# Minibinder design against a bacterial pyrophosphokinase

The target is 2-amino-4-hydroxy-6-hydroxymethyldihydropteridine pyrophosphokinase from Gammaproteobacteria.

Target sequence: MPNGSDQVYLVTGSNSGNSQNYLKKAILLIERIKNTKIITTSSIYQSKSYGPIKQRDYLNQAIHIETKLNPFELLDQVLSVEDNLGRVREERWGPRIIDIDIVFYGDEEISTPNLTIPHYDWKNRDFFIACLEEISCPFVEGNGLSLKKVKKLV

Starting binder sequence: MTPEEILERMIFYLFREMDKARKFLAYNGVEERYAEDPEEREELREEREEYEEVLAIIMFLYEKLKEASQ

Structure prediction before any mutation:
């Protein structure tokens, strides 16, 4: 397995209270991951949920990184970032304040219970596609998925 | 609520449960890898196997409902 790629794409997400602030904190912590550098980040996107118009503030942001970590080492690091930012409730295995998904890791294909790359559902998630397209992720171009329920925030 | 709206909500709830199960498996995998107590490792292994089955069922339903919504 190669150690590293400059074609690694993460998508962060949060639907807890101060979500924009948590997405910003996630970027700062990701920058501190050893042997890893952020190349670019997308704008923050809000996706439509089921409920009132003033719905959940489910927000997403794509991050293009370069890393020397292999996919499983990177997974360990992003899970550590999630843990550092905490949980909605103080239960073991309770929901995290932030989710960080490894959506693509170069051309790697991994299918294990604890890690699936490409992300197992990326083709169905217009919010993943919207933010990844903004930063010119090569793996999502030409997918044709409708983005009708996704908005770019400021 | 229309049948189409009900279907969309069902797909949304399965999506959330699918993500929860996969995150559980990710964190459980790390904990199982570093557990030193044999009894603890066995408990983590049993939890992993249970959630693998739960995830397989949820993914199956999610894909079927997504197909039906097209």
């Amino acid at each position: 397995m190669p150690n590293g790629s400059d074609q690694v794409y993460l998508v962060t997400g949060s639907n807890s209270g101060n979500s924009q602030n948590y997405l910003k904190k996630a970027i700062l912590l990701i920058e501190r991951i050893k042997n890893t550098k952020i190349i670019t980040t997308s704008s923050i996107y809000q996706s439509k949920s089921y409920g009132p118009i003033k719905q959940r503030d489910y927000l997403n942001q794509a991050i293009h990184i370069e890393t020397k970590l292999n996919p499983f080492e990177l997974l360990d690091q992003v899970l550590s970032v999630e843990d550092n930012l905490g949980r909605v409730r103080e239960e073991r295995w309770g929901p995290r304040i932030i989710d960080i998904d490894i959506v693509f890791y170069g051309d790697e294909e991994i299918s294990t219970p604890n890690l699936t790359i490409p992300h197992y559902d990326w083709k169905n998630r217009d919010f993943f596609i919207a933010c990844l397209e903004e930063i010119s992720c090569p793996f999502v171009e030409g997918n044709g998925l409708s983005l009708k329920k996704v908005k770019k925030l400021v | 609520m229309t049948p189409e709206e009900i279907l969309e909500r069902m797909i949304f709830y399965l999506f959330r449960e699918m993500d929860k199960a996969r995150k559980f498996l990710a964190y459980n995998g790390v904990e199982e890898r570093y557990a030193e107590d044999p009894e603890e490792r066995e408990e983590l292994r049993e939890e992993r196997e249970e959630y693998e089955e739960v995830l397989a069922i949820i993914m199956f339903l999610y894909e079927k409902l997504k197909e039906a919504s097209q």

All structures and binding effects here are computed rather than measured, so they may be mistaken.

## The first helix and its neighbors on the second

The first variant is p.Phe15Asp, which replaces a ring on the binder's first helix that rests against the target's Arg125 and Phe127. Predicted affinity decreases, and the starting design remains the baseline. The binder cannot be placed reliably, so its new contacts are unknown. A short, charged side chain may be a poor cover for Phe127, even with an arginine nearby.

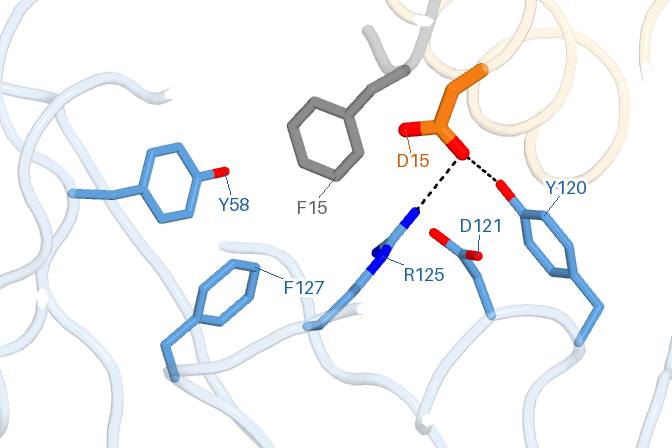
The p.Phe15Asp swap near target Arg125 and Phe127, with the old side chain in gray, the new one in orange and target residues in blue. Each close-up shows one of several predicted models, with close polar atoms joined by dashes; a bond that most other predictions lack is treated as absent in the text.

In p.Ala26Gln/p.Leu55Phe, both helices change. Binder Ala26 touches target Leu79, while Leu55, on the second helix, has no lasting contact with the target. Predicted affinity increases greatly, and both swaps enter the baseline. Gln26 keeps Leu79 and reaches target Asn114, and Phe55 meets target Tyr120. The larger side chains probably fill space left open before, though this variant cannot divide the credit between them.

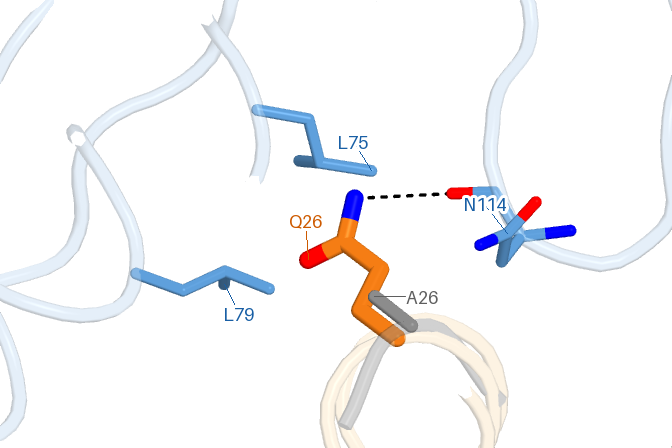
The p.Ala26Gln swap with target Leu75, Leu79 and Asn114.

Binder Tyr27, replaced in p.Tyr27Asp, lies against target Leu79, Trp93 and Arg96 and hydrogen-bonds to Glu82, Arg96 and the Leu79 backbone. The swap brings a large decrease in predicted affinity and is dropped. Asp27 forms salt bridges with target Arg87 and Arg96 and still touches Trp93, but loses Leu79 and Glu82. Exposed charge pairs apparently cannot replace a ring that both buries surface and makes hydrogen bonds.

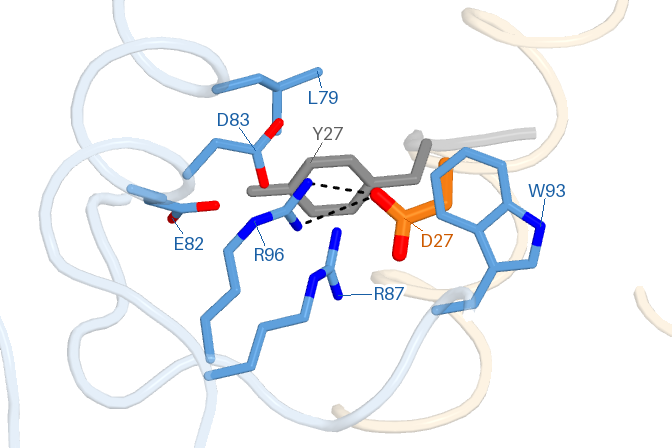
The p.Tyr27Asp swap among target Leu79, Glu82, Asp83, Arg87, Trp93 and Arg96.

The swap p.Phe55Trp enlarges the binder ring that touches target Tyr120. Predicted affinity is essentially unchanged, so Phe55 stays. Tryptophan meets the same tyrosine and finds no new partner, which suggests that the smaller ring already does the job.

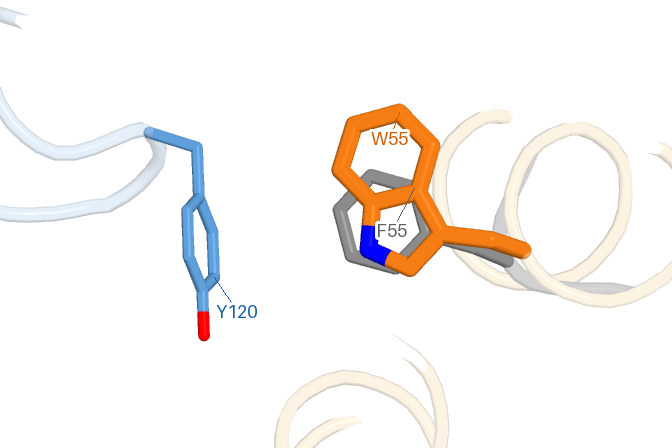
The p.Phe55Trp swap beside target Tyr120.

With p.Phe15Arg, a long, positive side chain replaces the ring against target Arg125 and Phe127. Predicted affinity increases, and Arg15 is carried forward. It touches both residues despite bringing its charge close to that of Arg125, and binder Arg9 picks up target Tyr50. Arginine's hydrocarbon stem can stand in for some of the ring, but the contacts do not clearly explain the gain.

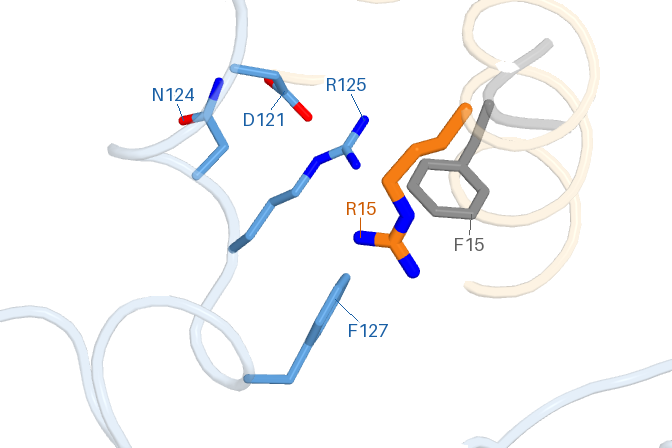
The p.Phe15Arg swap with target Asp121, Asn124, Arg125 and Phe127.

Next, p.Arg22Tyr changes a binder residue that leans on target Tyr120 and hydrogen-bonds to Thr116 and the backbones of Thr112 and Pro113. Here predicted affinity increases, making this the baseline. Tyr22 sits against target Leu115 and Tyr120 and bonds to the Thr116 backbone. A rigid ring probably suits this partly nonpolar patch better than a flexible, charged chain, and its hydroxyl preserves a polar link.

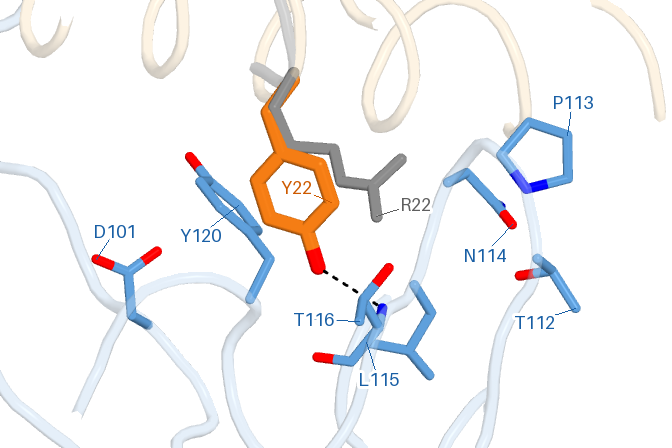
The p.Arg22Tyr swap beside target Thr112 through Thr116, Asp101 and Tyr120.

## The edges of the interface

Near the start of the first helix, p.Phe12His alters a ring touching target Ser49, Tyr50 and Tyr58. Predicted affinity holds about level, and the baseline keeps Phe12. Histidine retains only Tyr50, so the contacts with Ser49 and Tyr58 seem to contribute little.

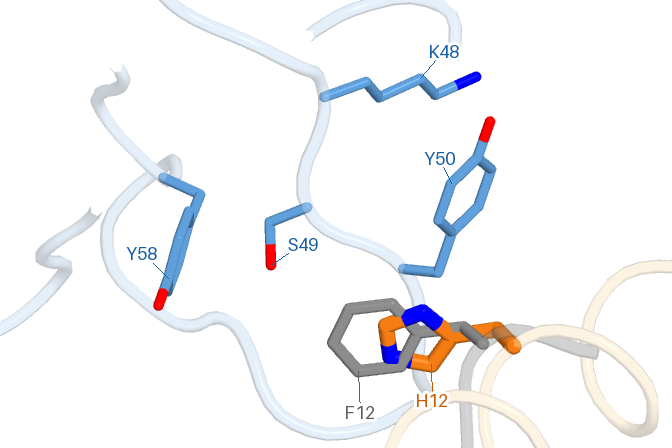
The p.Phe12His swap near target Lys48, Ser49, Tyr50 and Tyr58.

The variant p.Phe55Leu/p.Lys66Glu changes the second helix, where Phe55 touches target Tyr120 and Lys66 touches target Asn124. Predicted affinity decreases, and neither swap is kept. Glu66 still reaches Asn124, whereas Leu55 no longer holds on to Tyr120. The missing ring is a plausible cause, but the charge reversal could also contribute.

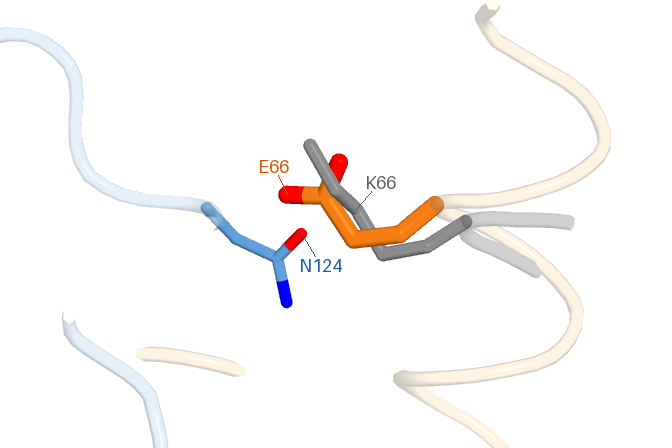
The p.Lys66Glu swap beside target Asn124.

In p.Phe12Tyr, a hydroxyl is added to the binder ring against target Ser49, Tyr50 and Tyr58. There is no appreciable change in predicted affinity, and Phe12 stays. Tyr12 keeps Ser49 and Tyr50 and trades Tyr58 for a hydrogen bond to the Tyr50 backbone. That bond may do little more than replace one with water.

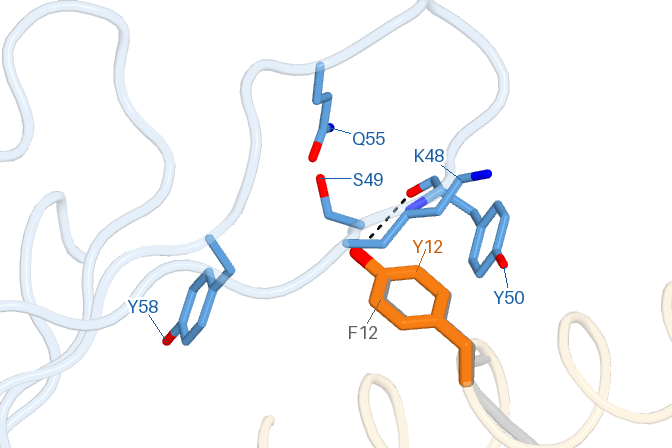
The p.Phe12Tyr swap with target Lys48, Ser49, Tyr50, Gln55 and Tyr58.

Binder Phe24 rests on target Trp93, and p.Phe24Ile replaces its ring with a branched chain. Predicted affinity stays about the same, as does the baseline. Ile24 still touches Trp93, which binder Tyr27 and Glu47 now also reach. Nonpolar contact seems sufficient at position 24, with no need for an aromatic partner.

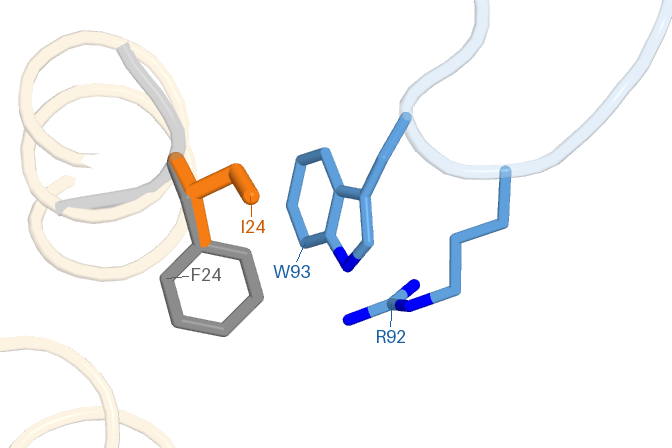
The p.Phe24Ile swap near target Arg92 and Trp93.

The swap p.Lys66Gln removes the charge from the binder residue touching target Asn124. It leaves predicted affinity roughly where it was and is not adopted. Gln66 keeps the contact, so a positive charge appears unnecessary here. Whether a negative one is harmful remains open.

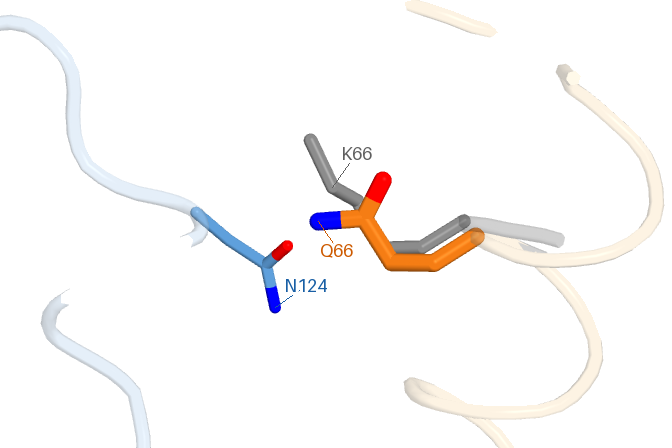
The p.Lys66Gln swap beside target Asn124.

## The center of the interface

With p.Tyr22Glu, an acid replaces the binder ring that lies against target Leu115 and Tyr120 and bonds to the Thr116 backbone. Predicted affinity decreases sharply, so Tyr22 remains. Glu22 keeps Tyr120 but loses Leu115 and the hydrogen bond, and its charge lands near target Asp101. Repulsion and poorer coverage probably combine, which would also explain why arginine is workable here and tyrosine is favored.

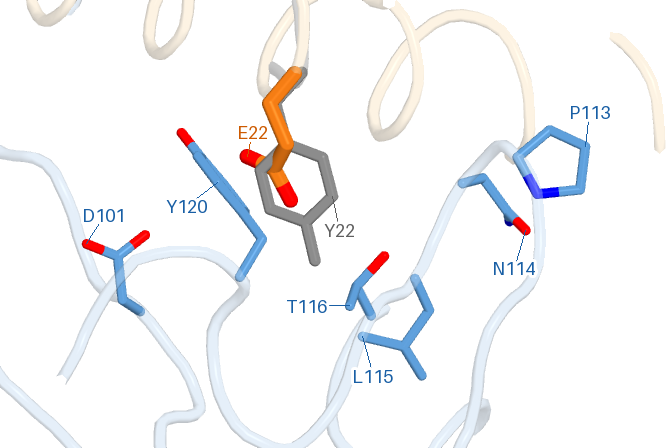
The p.Tyr22Glu swap with target Asp101, Pro113, Asn114, Leu115, Thr116 and Tyr120.

Next door, p.Lys23Gln changes a binder lysine that forms a salt bridge with target Glu82, touches Asp99 and bonds to the Ile100 backbone. The result is a decrease in predicted affinity, and Lys23 is retained. Gln23 hydrogen-bonds to Glu82 and Asp99 but loses the backbone link. A neutral amide likely offers this acidic cluster less than a long side chain with a positive tip.

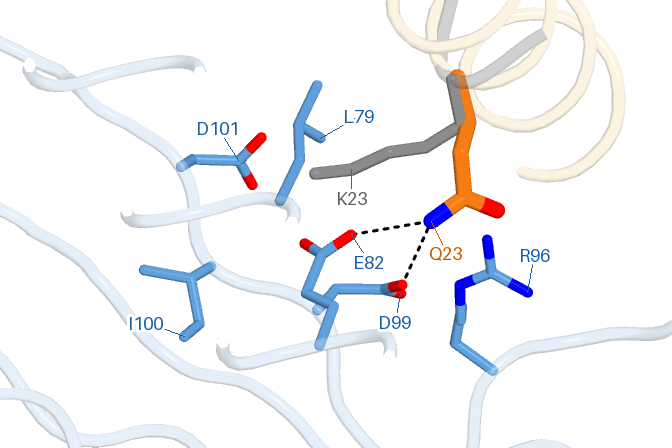
The p.Lys23Gln swap among target Leu79, Glu82, Arg96, Asp99, Ile100 and Asp101.

In p.Phe55Ser, a small polar residue takes the place of the binder ring on target Tyr120. Predicted affinity decreases, and the baseline stands. Ser55 makes no persistent target contact. Because this swap is made alone, it supports the inference that position 55 benefits from a ring: phenylalanine and tryptophan reach Tyr120, while leucine and serine do not reliably do so.

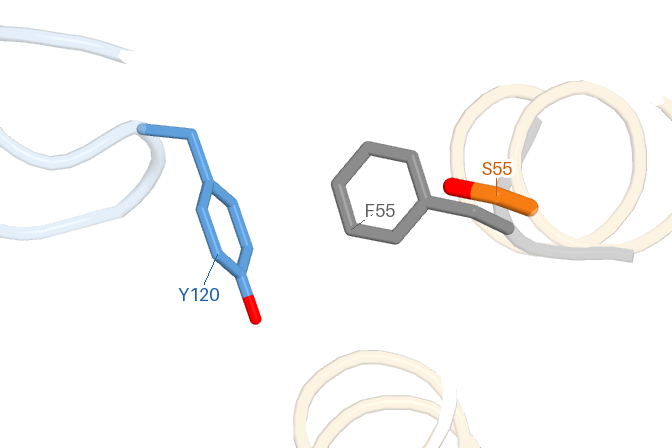
The p.Phe55Ser swap beside target Tyr120.

## Around the target's loops

The variant p.Arg15Ile replaces the binder arginine lying against target Arg125 and Phe127. Predicted affinity is little changed, and Arg15 stays. Ile15 only grazes Arg125, so neither a positive charge nor contact with Phe127 seems essential. The contacts leave unexplained why arginine and isoleucine fare alike when phenylalanine fares worse than arginine.

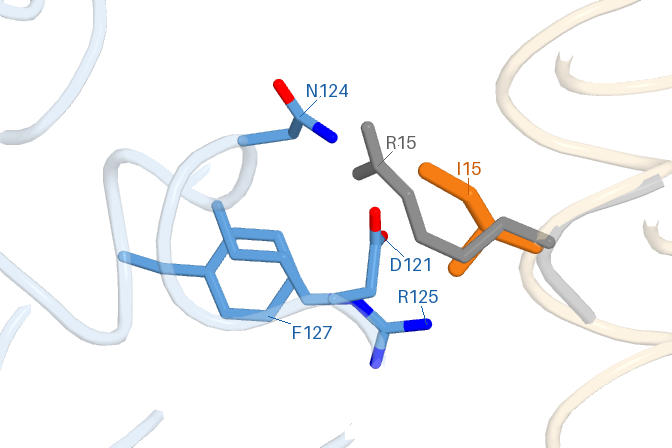
The p.Arg15Ile swap with target Asp121, Asn124, Arg125 and Phe127.

The pair p.Phe12His/p.Arg48Phe changes the binder ring against target Ser49, Tyr50 and Tyr58, along with a second-helix arginine that has no regular target partner. A large decrease in predicted affinity follows, and both swaps are discarded. The binder shifts on the target: Phe48 touches Trp93, His12 loses its hold, and binder Glu8 and Tyr13 lose their hydrogen bonds to Tyr50 and Gly51. Since His12 alone is tolerated, Phe48 or the combination is the likely cause, perhaps by favoring a placement that sacrifices existing contacts.

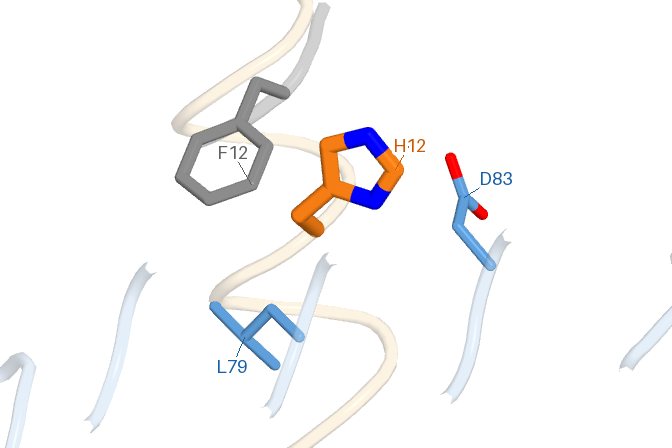
The p.Phe12His swap, with the old binder laid onto the new pose and target Leu79 and Asp83 drawn.

Binder Tyr13, changed in p.Tyr13Arg, touches target Tyr50 and Gly51 and bonds to the Gly51 backbone. Predicted affinity shows no clear change, and Tyr13 is kept. Arg13 has no stable target contact, while binder Tyr27 and Glu31 gain contacts around target Arg92 and Trp93. Those contacts come and go in other variants too, so the simpler inference is that Tyr13 adds little.

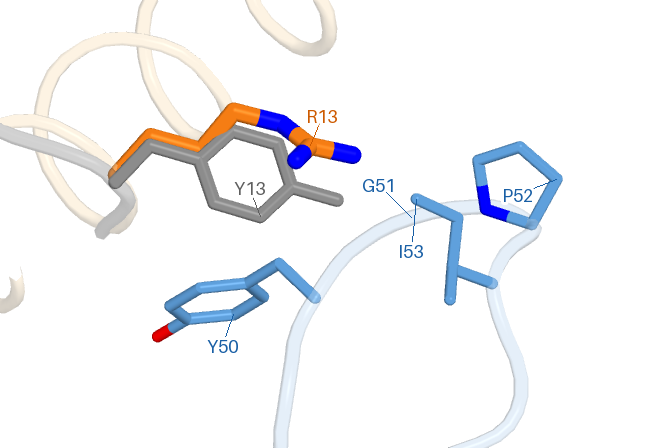
The p.Tyr13Arg swap near target Tyr50, Gly51, Pro52 and Ile53.

## The resulting design and the target's preferences

The best design carries p.Phe15Arg/p.Arg22Tyr/p.Ala26Gln/p.Leu55Phe. Its predicted affinity is much higher than that of the starting design, and its interface is modelled with confidence.

Final binder sequence: MTPEEILERMIFYLRREMDKAYKFLQYNGVEERYAEDPEEREELREEREEYEEVFAIIMFLYEKLKEASQ

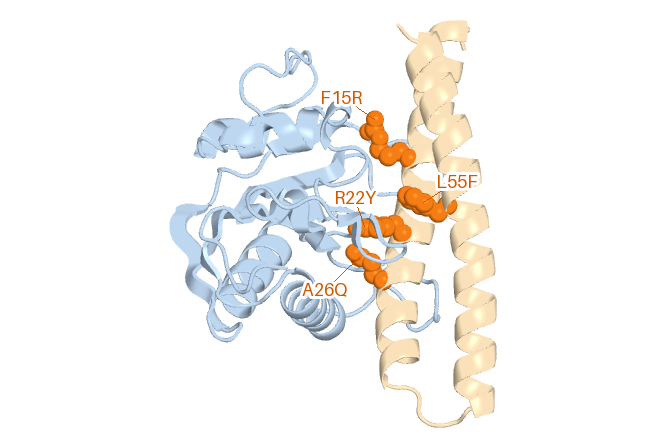
The final complex, with the target in pale blue, the binder in pale orange and side chains that differ from the start as orange spheres.

The predictions favor an interface built on binder positions 22, 23, 27 and 55. Tyrosine suits position 22, where it covers target Leu115 and Tyr120 and bonds to the Thr116 backbone. Tyrosine also suits position 27, between target Leu79, Glu82 and Arg96. Position 23 favors lysine facing target Glu82 and Asp99, and position 55 favors phenylalanine or tryptophan against target Tyr120. Gln26 belongs to the best design, but its own contribution is not isolated. The same uncertainty applies to unvaried contacts, such as those of binder Asp19 with target Tyr120 and Arg125.

Other positions allow more freedom in the predictions. Position 15 takes arginine or isoleucine, position 12 phenylalanine, tyrosine or histidine, position 13 tyrosine or arginine, position 24 phenylalanine or isoleucine, and position 66 lysine or glutamine. The predictions disfavor acidic residues at 15, 22 and 27, a neutral amide at 23, a side chain too small to reach target Tyr120 at 55, and phenylalanine at 48, at least together with histidine at 12.